The target is a bacterial SnoaL-like domain-containing protein.

Target sequence: MSQEAALPIADPATTQSIFDWLERFSACVRAVDYAAARPFWHSDIISFGTYQELIRGRARWVEMQWDNVWPRTADFAFDLANTVVLASADGNMATVITPWTSTGFQADGSRFDRPGRATIILARQADGRWLGIHSHMSLQRGVPQDSHGNRPVKAR

Starting binder sequence: SKKEKIRMKYKKILLKNAVRHLKKFSDMSEEEIKKTEEQMKELDAKGVLFYHLQFINVVLSDPEKLTKKDLEEVKEKKKDVLEILKELRKS

Folding the sequences together gives this model.
Amino acid sequence: MSQEAALPIADPATTQSIFDWLERFSACVRAVDYAAARPFWHSDIISFGTYQELIRGRARWVEMQWDNVWPRTADFAFDLANTVVLASADGNMATVITPWTSTGFQADGSRFDRPGRATIILARQADGRWLGIHSHMSLQRGVPQDSHGNRPVKAR
Amino acid sequence: SKKEKIRMKYKKILLKNAVRHLKKFSDMSEEEIKKTEEQMKELDAKGVLFYHLQFINVVLSDPEKLTKKDLEEVKEKKKDVLEILKELRKS
């Protein structure tokens, strides 16, 4: 084709819904609130964690990834200034491409910047809610994987 | 109320800015732009700004397609949108 179709940027309503989803989910991460966070994700989510290859299922993802990261870090925030939301033609699937930031902790308790990036795929449910069905997050190059924070889990 | 009138006028400006950039920088038809404008009218100021911001990010992903003047305009508008979003988060 002599001209590519434009990127399928989500329409305004979908964009607002997904940005709201991102803000609300990130608040759960900052609070280390697993109970509040679970409803954002499909129970059968397929994910890549930073410690594991492929994780099938939300329950395993909580145990294998959230438990190893959320209590040990702080200040998680999506970089909404640089977020792009793409959507399928029928508006029922969306892909989020976004950087994020967080705070890591050295073993002695000193802080370091812990930025990364994410691709998140969401599916619109029959009731209109968006559920995450895939998450792929990675640290920015050179950022240490290990973080030594010890924040309590607010709700399992 | 007076606060309500100010918010409505402010949102109209934000909407006009977003639509101007759609017309200038997208491949969307006039019908598609009008449909998008109608959708933004149903959102609050934050929703209009989020949509405009992500469109700006897509435009900036290929800066070689822009004139030097247009590139500077789009970058300046991104700064403006981010400042407004920062103020909305404080309140």
């Amino acid at each position: 084709m002599s001209q590519e179709a434009a990127l399928p940027i989500a329409d305004p309503a979908t964009t607002q819904s997904i940005f709201d989803w991102l803000e609300r989910f990130s608040a759960c991460v900052r609070a280390v609130d697993y109970a509040a966070a679970r409803p954002f994700w499909h129970s059968d989510i397929i994910s890549f964690g930073t410690y594991q290859e492929l994780i099938r299922g939300r329950a395993r993802w909580v145990e294998m990834q959230w438990d190893n990261v959320w209590p040990r870090t702080a200040d998680f925030a999506f970089d909404l200034a640089n977020t792009v939301v793409l959507a399928s033609a029928d508006g029922n699937m969306a892909t989020v491409i976004t950087p994020w930031t967080s705070t890591g902790f050295q073993a002695d308790g000193s802080r370091f910047d812990r930025p990364g990036r994410a691709t998140i795929i969401l599916a619109r449910q029959a009731d209109g809610r968006w559920l995450g069905i895939h998450s792929h997050m990675s640290l920015q190059r050179g950022v240490p994987q290990d973080s030594h924070g010890n924040r309590p889990v607010k709700a399992r | 109320s007076k606060k309500e009138k100010i918010r409505m006028k402010y949102k109209k400006i934000l909407l006009k800015n977003a639509v101007r950039h759609l017309k200038k920088f997208s491949d969307m038809s006039e019908e598609e732009i009008k449909k998008t404008e109608e959708q933004m009218k149903e959102l609050d100021a934050k929703g209009v700004l989020f949509y405009h911001l992500q469109f700006i990010n897509v435009v900036l992903s290929d800066p070689e397609k822009l004139t030097k003047k247009d590139l500077e305009e789009v970058k300046e508008k991104k700064k403006d949108v981010l400042e407004i979003l920062k103020e909305l988060r404080k309140s």

Every structure and binding outcome here is a prediction drawn from a modeled interface, not a measurement.

The first design makes two changes in the binder's third helix, Y51W and V58F. Tyr51 rests against the target's Asp11 and Pro12, and Val58 against its Leu7, Ile9 and Val84. Predicted affinity is lower, so the starting binder remains the parent sequence. Trp51 meets target Pro12 and Thr15, while Phe58 only grazes Ile9. The binder gains a hydrogen bond to target Asp11 but loses those from Asp44 to target Gln16 and from Lys78 to target Asn82. The larger side chains may fit poorly, though neither can be blamed alone.

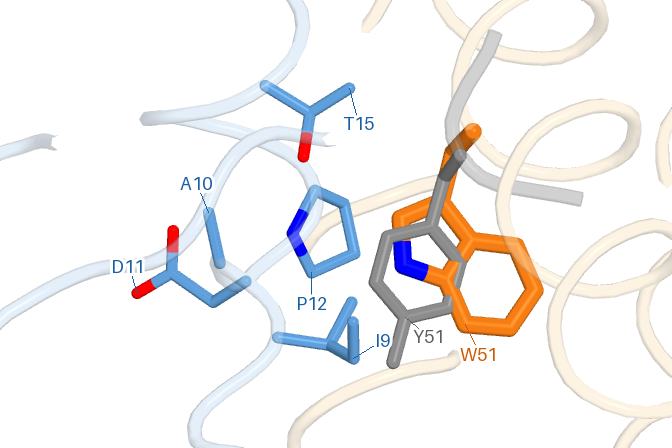
Y51W near target Ile9, Asp11, Pro12 and Thr15, with the old side chain gray, the new one orange and target residues blue. The close-ups each come from a single predicted structure, whose polar contacts are dashed; some don't hold up in repeat predictions, and the text doesn't count them.

Q39Y replaces a glutamine in the binder's second helix that leans on target Pro12. The design ranks worse. Tyr39 touches the same proline, and the hydrogen bond from binder Asp44 to target Gln16 disappears. The ring seems to add bulk without finding a new partner.

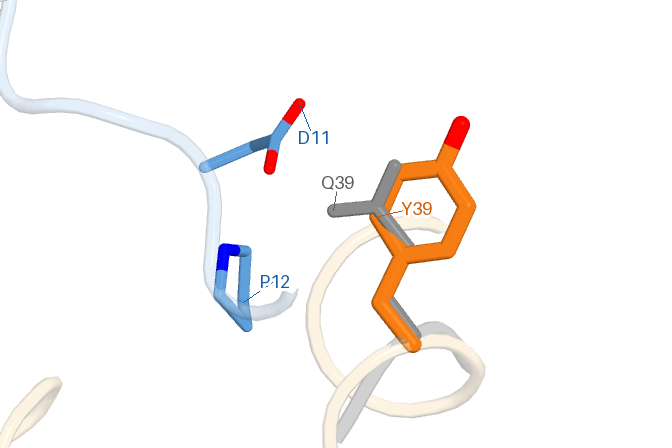
Q39Y beside target Asp11 and Pro12.

A18L alters the binder's first helix, where Ala18 has no lasting contact with the target. Predicted affinity is essentially unchanged, and the change is not kept. Leu18 also stays clear of the target. Contacts are gained and lost elsewhere, and may offset one another.

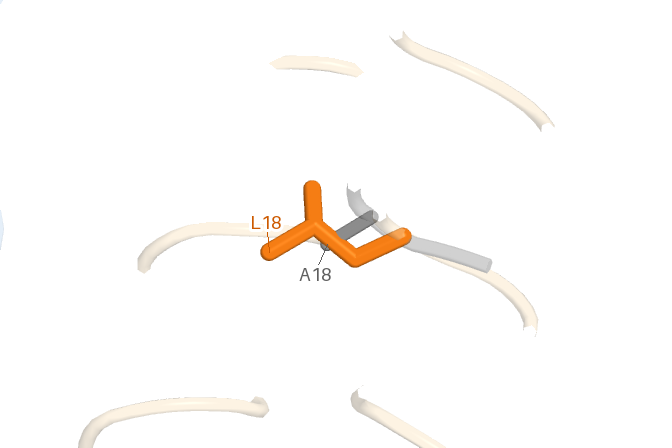
A18L, with no target residue near enough to draw.

In the binder's fourth helix, K78R replaces a lysine that hydrogen-bonds to target Asn82. This ranks level with the parent sequence, which stands. Arg78 keeps that bond, lies against target Ala81 and bonds to its backbone. Either long, positively charged side chain appears adequate here, and the extra contacts bring no evident advantage.

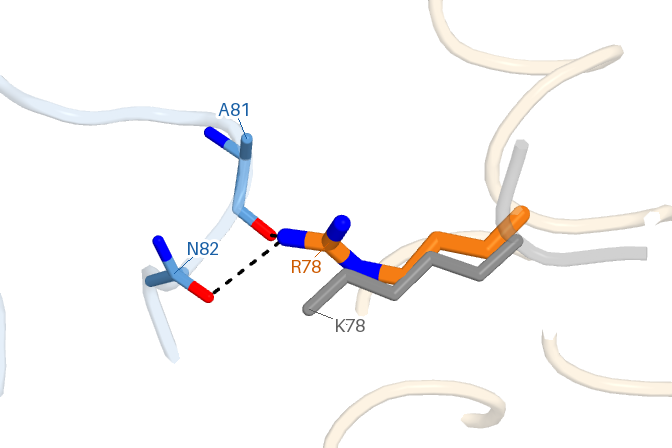
K78R next to target Ala81 and Asn82.

F55P changes a residue of the binder's third helix that only brushes target Ile9. Predicted affinity is far lower. The binder can no longer be placed reliably on the target. Proline lacks the backbone hydrogen that a helix needs for its internal bonding, so it probably distorts the helix that carries much of the interface.

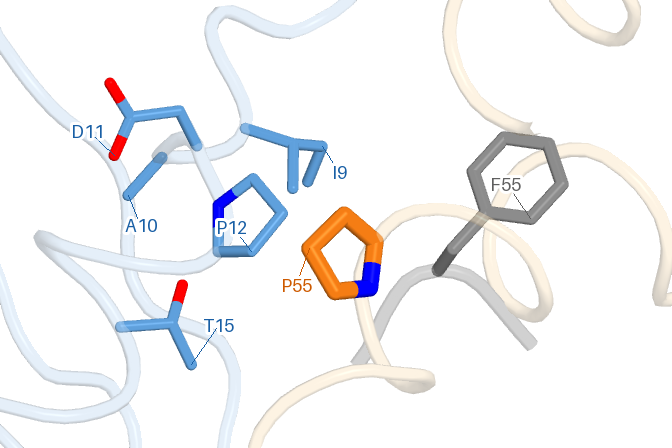
F55P with target Ile9 through Pro12 and Thr15.

Earlier in the same helix, F50W replaces a phenylalanine that sits against target Phe19. The design ranks better and becomes the parent sequence. Trp50 retains Phe19 and also reaches Gln16, Asp20 and Glu23 on the same target helix, although binder Asp44 loses its hydrogen bond to Gln16. The broader ring system likely helps by covering more of that helix while preserving the aromatic contact.

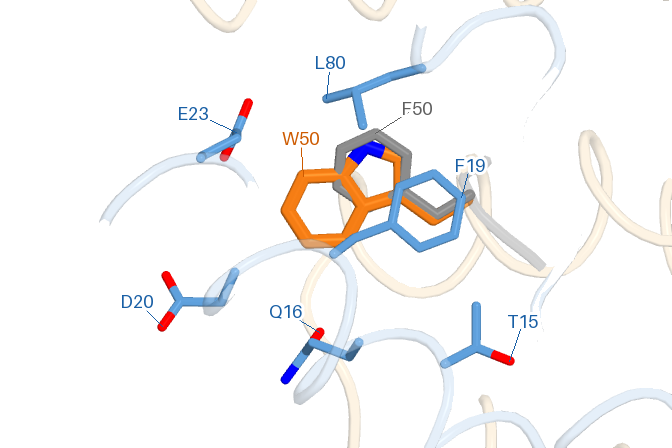
F50W among target Gln16, Phe19, Asp20, Glu23 and Leu80.

The next design pairs Q39R with L43T. In the new parent sequence, Gln39 touches target Asp11 and Pro12, and Leu43, in the loop after the second helix, touches target Pro12 and Gln16. Together the changes lower predicted affinity. Arg39 forms a salt bridge with target Asp11, and Thr43 contacts target Pro12, Ala13 and Gln16. A charge pair competing with water may not repay the loss of leucine's hydrophobic bulk, but this design cannot separate the two effects.

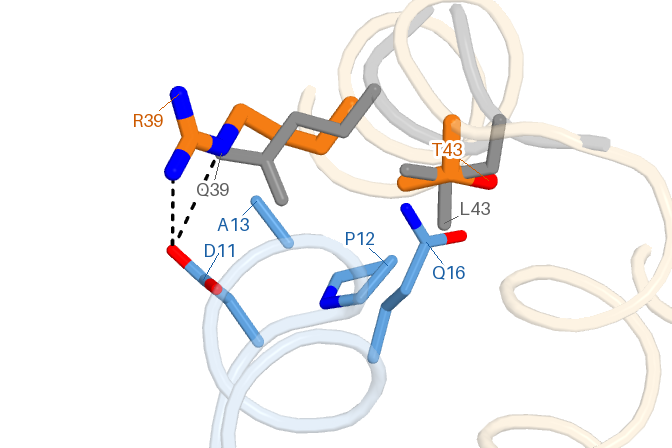
Q39R and L43T near target Asp11, Pro12, Ala13 and Gln16.

Y51M and Q54L come together in the binder's third helix. Tyr51 now lies over target Ile9, Asp11 and Pro12. Gln54 contacts target Ile9, Val84 and Val85, and hydrogen-bonds to Thr15 and the Val85 backbone. The pair ranks far worse, and the model finds no dependable arrangement of the complex. Losing the aromatic ring, the amide's hydrogen bonds or both could be responsible.

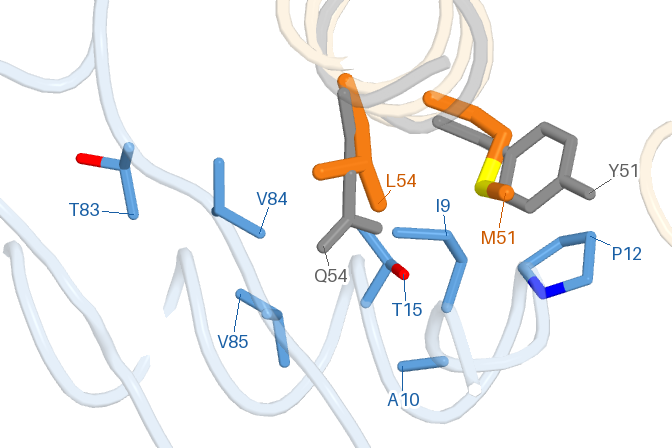
Y51M and Q54L with target Ile9, Pro12, Thr15, Val84 and Val85.

L43A shortens the binder's loop leucine, which rests on target Pro12 and Gln16. Predicted affinity is lower than for the parent sequence. Ala43 still reaches Pro12 but not Gln16, suggesting that a methyl group covers too little of this patch.

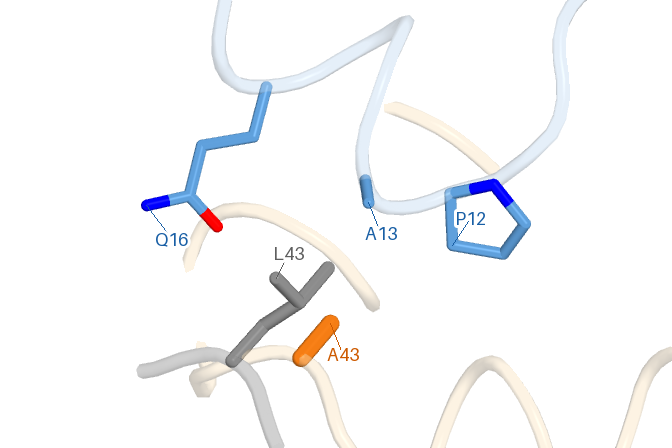
L43A beside target Pro12, Ala13 and Gln16.

L43S puts serine in place of the same leucine, again facing target Pro12 and Gln16. This design ranks far worse. Ser43 loses Pro12 and only skims Gln16, and the salt bridge from binder Arg89 to target Glu23 is gone too. Being both small and polar, serine probably gives up the hydrophobic contact that alanine partly preserves.

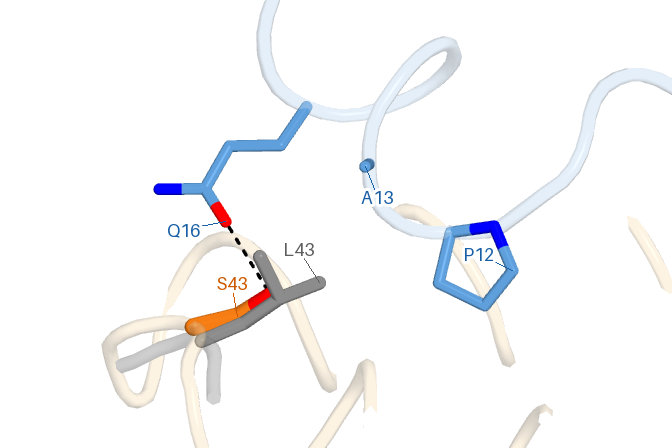
L43S beside target Pro12, Ala13 and Gln16.

Y51L exchanges the binder tyrosine covering target Ile9, Asp11 and Pro12 for a branched aliphatic residue. The result is a far lower predicted affinity, with no trustworthy placement of the binder. Hydrophobicity alone seems insufficient here. Flat aromatic rings often stack well on proline, and leucine may lack both the shape and the reach.

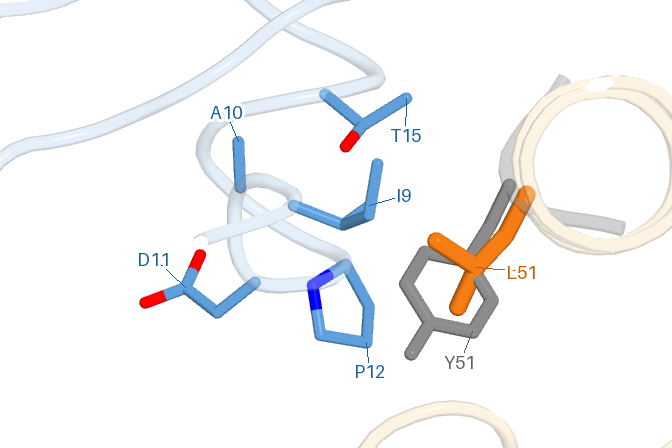
Y51L near target Ile9, Asp11, Pro12 and Thr15.

Back in the second helix, Q39V replaces the binder glutamine that touches target Asp11 and Pro12. The ranking is about the same, and the parent sequence stays. Val39 contacts target Pro12 and Ala13, and binder Leu43 also picks up Ala13. Trading Asp11 for Ala13 looks like an even exchange, so this position does not appear to need a polar group.

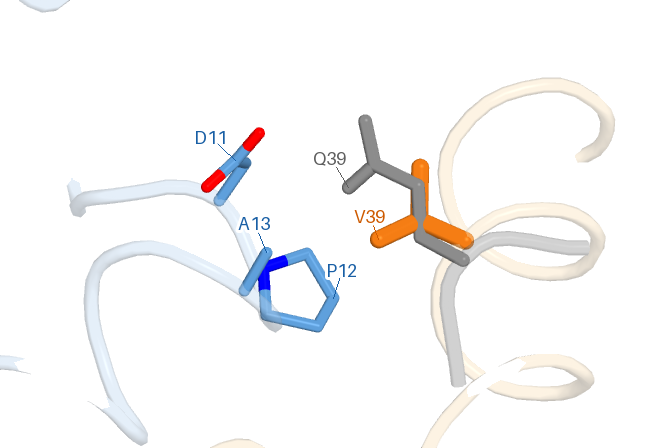
Q39V with target Asp11, Pro12 and Ala13.

Q54N removes a methylene from the binder glutamine that contacts target Ile9, Val84 and Val85 and bonds to Thr15 and the Val85 backbone. Predicted affinity is far higher, and the change joins F50W in the parent sequence. Asn54 keeps the backbone bond and nestles against target Ile9, Thr15, Phe19 and Val85, without the bond to Thr15. Binder Asp44 regains its bond to target Gln16, while a few other contacts shift. The shorter amide may let the binder settle more snugly between the target's helix and strand.

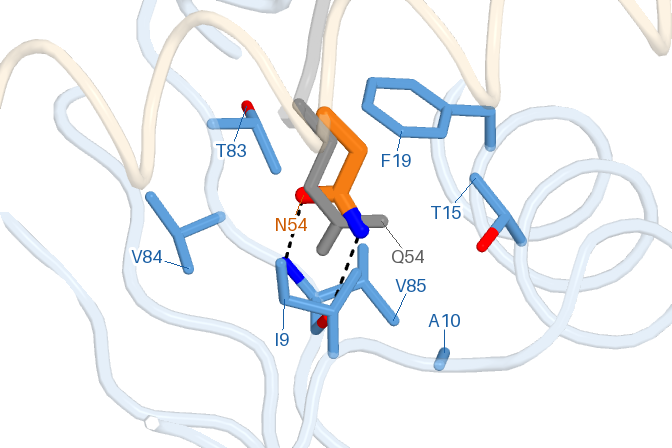
Q54N among target Ile9, Thr15, Phe19, Val84 and Val85.

L82V trims a leucine in the binder's fourth helix that rests on target Ala81. Predicted affinity holds steady, and the change is not carried forward. Val82 still meets Ala81, as binder Leu53 now does, and binder Val58 moves from target Leu7 to Val84. A smaller hydrophobic residue apparently serves this contact about as well.

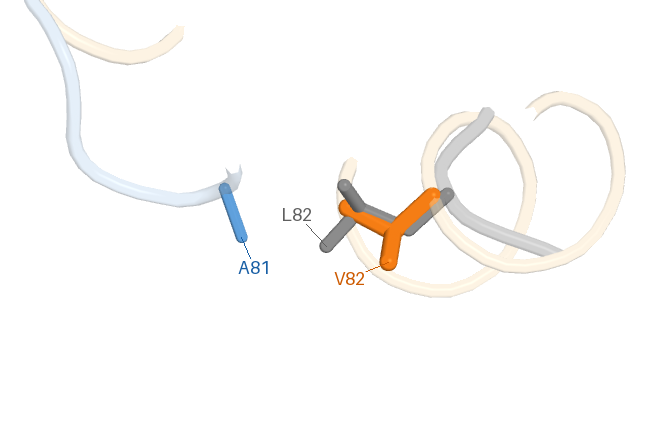
L82V next to target Ala81.

L43Y puts an aromatic ring in the binder's loop, where the leucine now contacts target Pro12 and Ala13. It ranks far worse than the parent sequence. Tyr43 touches target Ala13 and Gln16 but leaves Pro12. Binder Asp44 loses its bond to Gln16, and binder Asn54 loses contact with target Phe19. The ring is probably too large for leucine's place and may displace its neighbors.

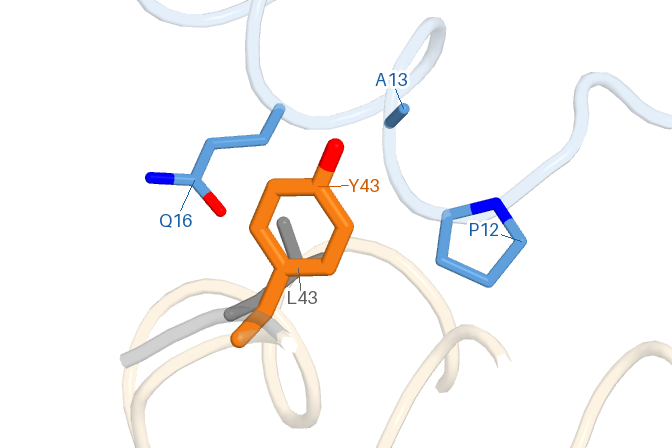
L43Y beside target Pro12, Ala13 and Gln16.

One residue along, D44F replaces the binder aspartate that hydrogen-bonds to target Gln16. There is no appreciable change in rank, so Asp44 stays. Phe44 makes only glancing contact with Gln16, and binder Asn54 parts from target Phe19. The backbone of binder Gly47 now bonds to Gln16, which may compensate.

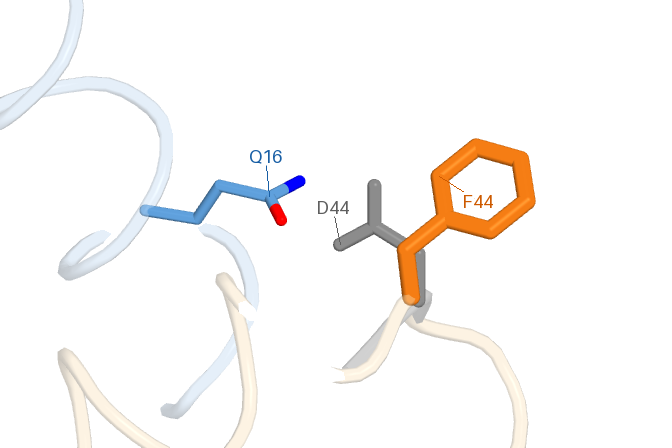
D44F next to target Gln16.

D62A and S91L alter a binder loop and the binder's C-terminus, where neither original residue has a persistent target contact. Predicted affinity is higher, and both changes enter the parent sequence. Ala62 and Leu91 also make no steady contact, and binder Val58 stops touching target Ile9. The contacts do not explain the gain, and neither change can be credited separately.

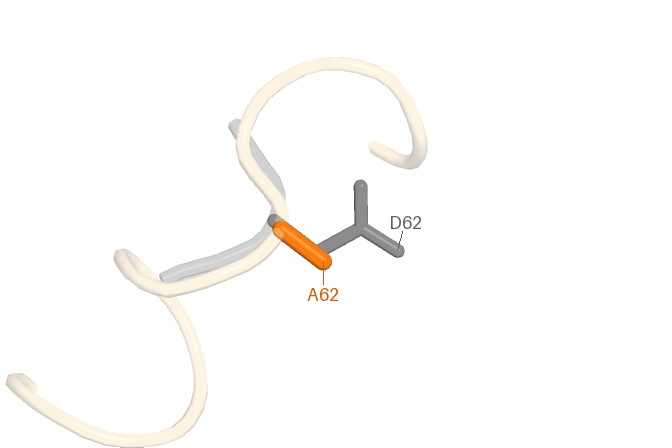
D62A, with no target residue near enough to draw.

N54H replaces the binder asparagine that sits among target Ile9, Thr15, Phe19 and Val85 and bonds to the Val85 backbone. The design ranks far worse. His54 keeps all of these interactions and adds target Val84, while binder Val58 shifts from target Leu7 to Ile9. The contacts alone do not account for the drop. One possibility is that histidine, like glutamine, is too large for the close fit that asparagine allows.

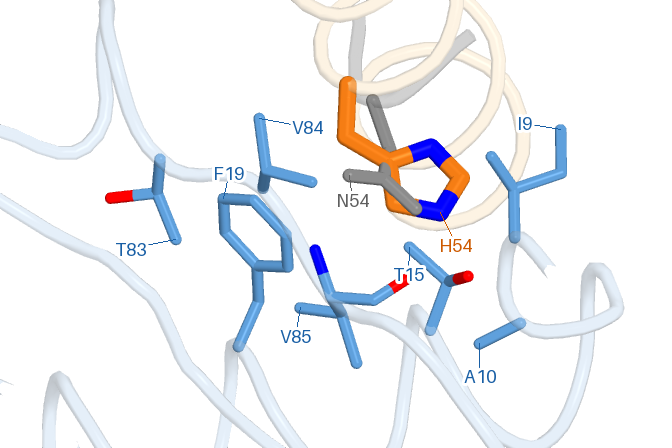
N54H among target Ile9, Thr15, Phe19, Val84 and Val85.

The best design overall carries F50W, Q54N, D62A and S91L. It ranks far better than the starting binder, and its interface is predicted with confidence.

Final binder sequence: SKKEKIRMKYKKILLKNAVRHLKKFSDMSEEEIKKTEEQMKELDAKGVLWYHLNFINVVLSAPEKLTKKDLEEVKEKKKDVLEILKELRKL

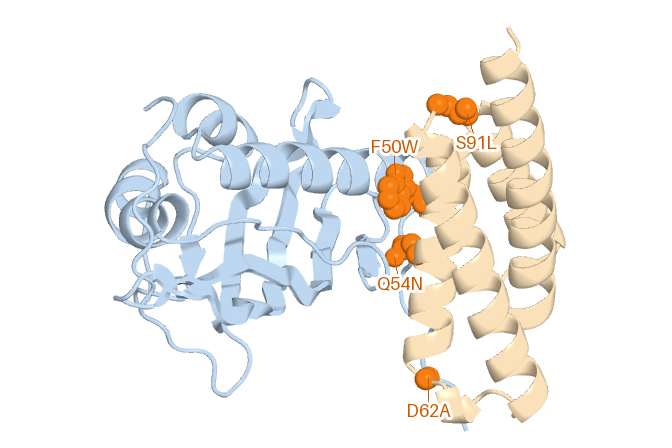
The final complex, with the target pale blue, the binder pale orange and side chains that differ from the start shown as orange spheres.

The predictions favor a binder whose third helix carries the center of the interface. They prefer tryptophan to phenylalanine at position 50, where the final model places it against target Phe19 and Leu80. At position 51 they favor tyrosine over target Asp11 and Pro12, with leucine a poor substitute. Position 54 does best with asparagine, a short amide that bonds to the backbone of target Val85 and fits beside Ile9, Thr15 and Phe19. In the preceding loop, position 43 favors a medium-sized hydrophobic residue, leucine, against target Pro12 and Ala13.

Polar contacts surround this center in the final model. Binder Lys46 and Arg89 form salt bridges with target Glu23, and binder Asn57 bonds to the backbone of target Ala81 and Thr83, though none of these binder residues is varied here. Binder positions 44, 78 and 82 tolerate the substitutions tried, and position 39 accepts valine but fares worse with tyrosine. Binder Ala62 and Leu91 are favored as a pair, for no evident reason at the interface.

The predictions argue against proline within the third helix, against small, polar or bulky aromatic residues at 43, and against the larger glutamine or histidine at 54. Added contacts do not by themselves raise predicted affinity, which seems to depend more on side chains of the right size and shape at the central positions.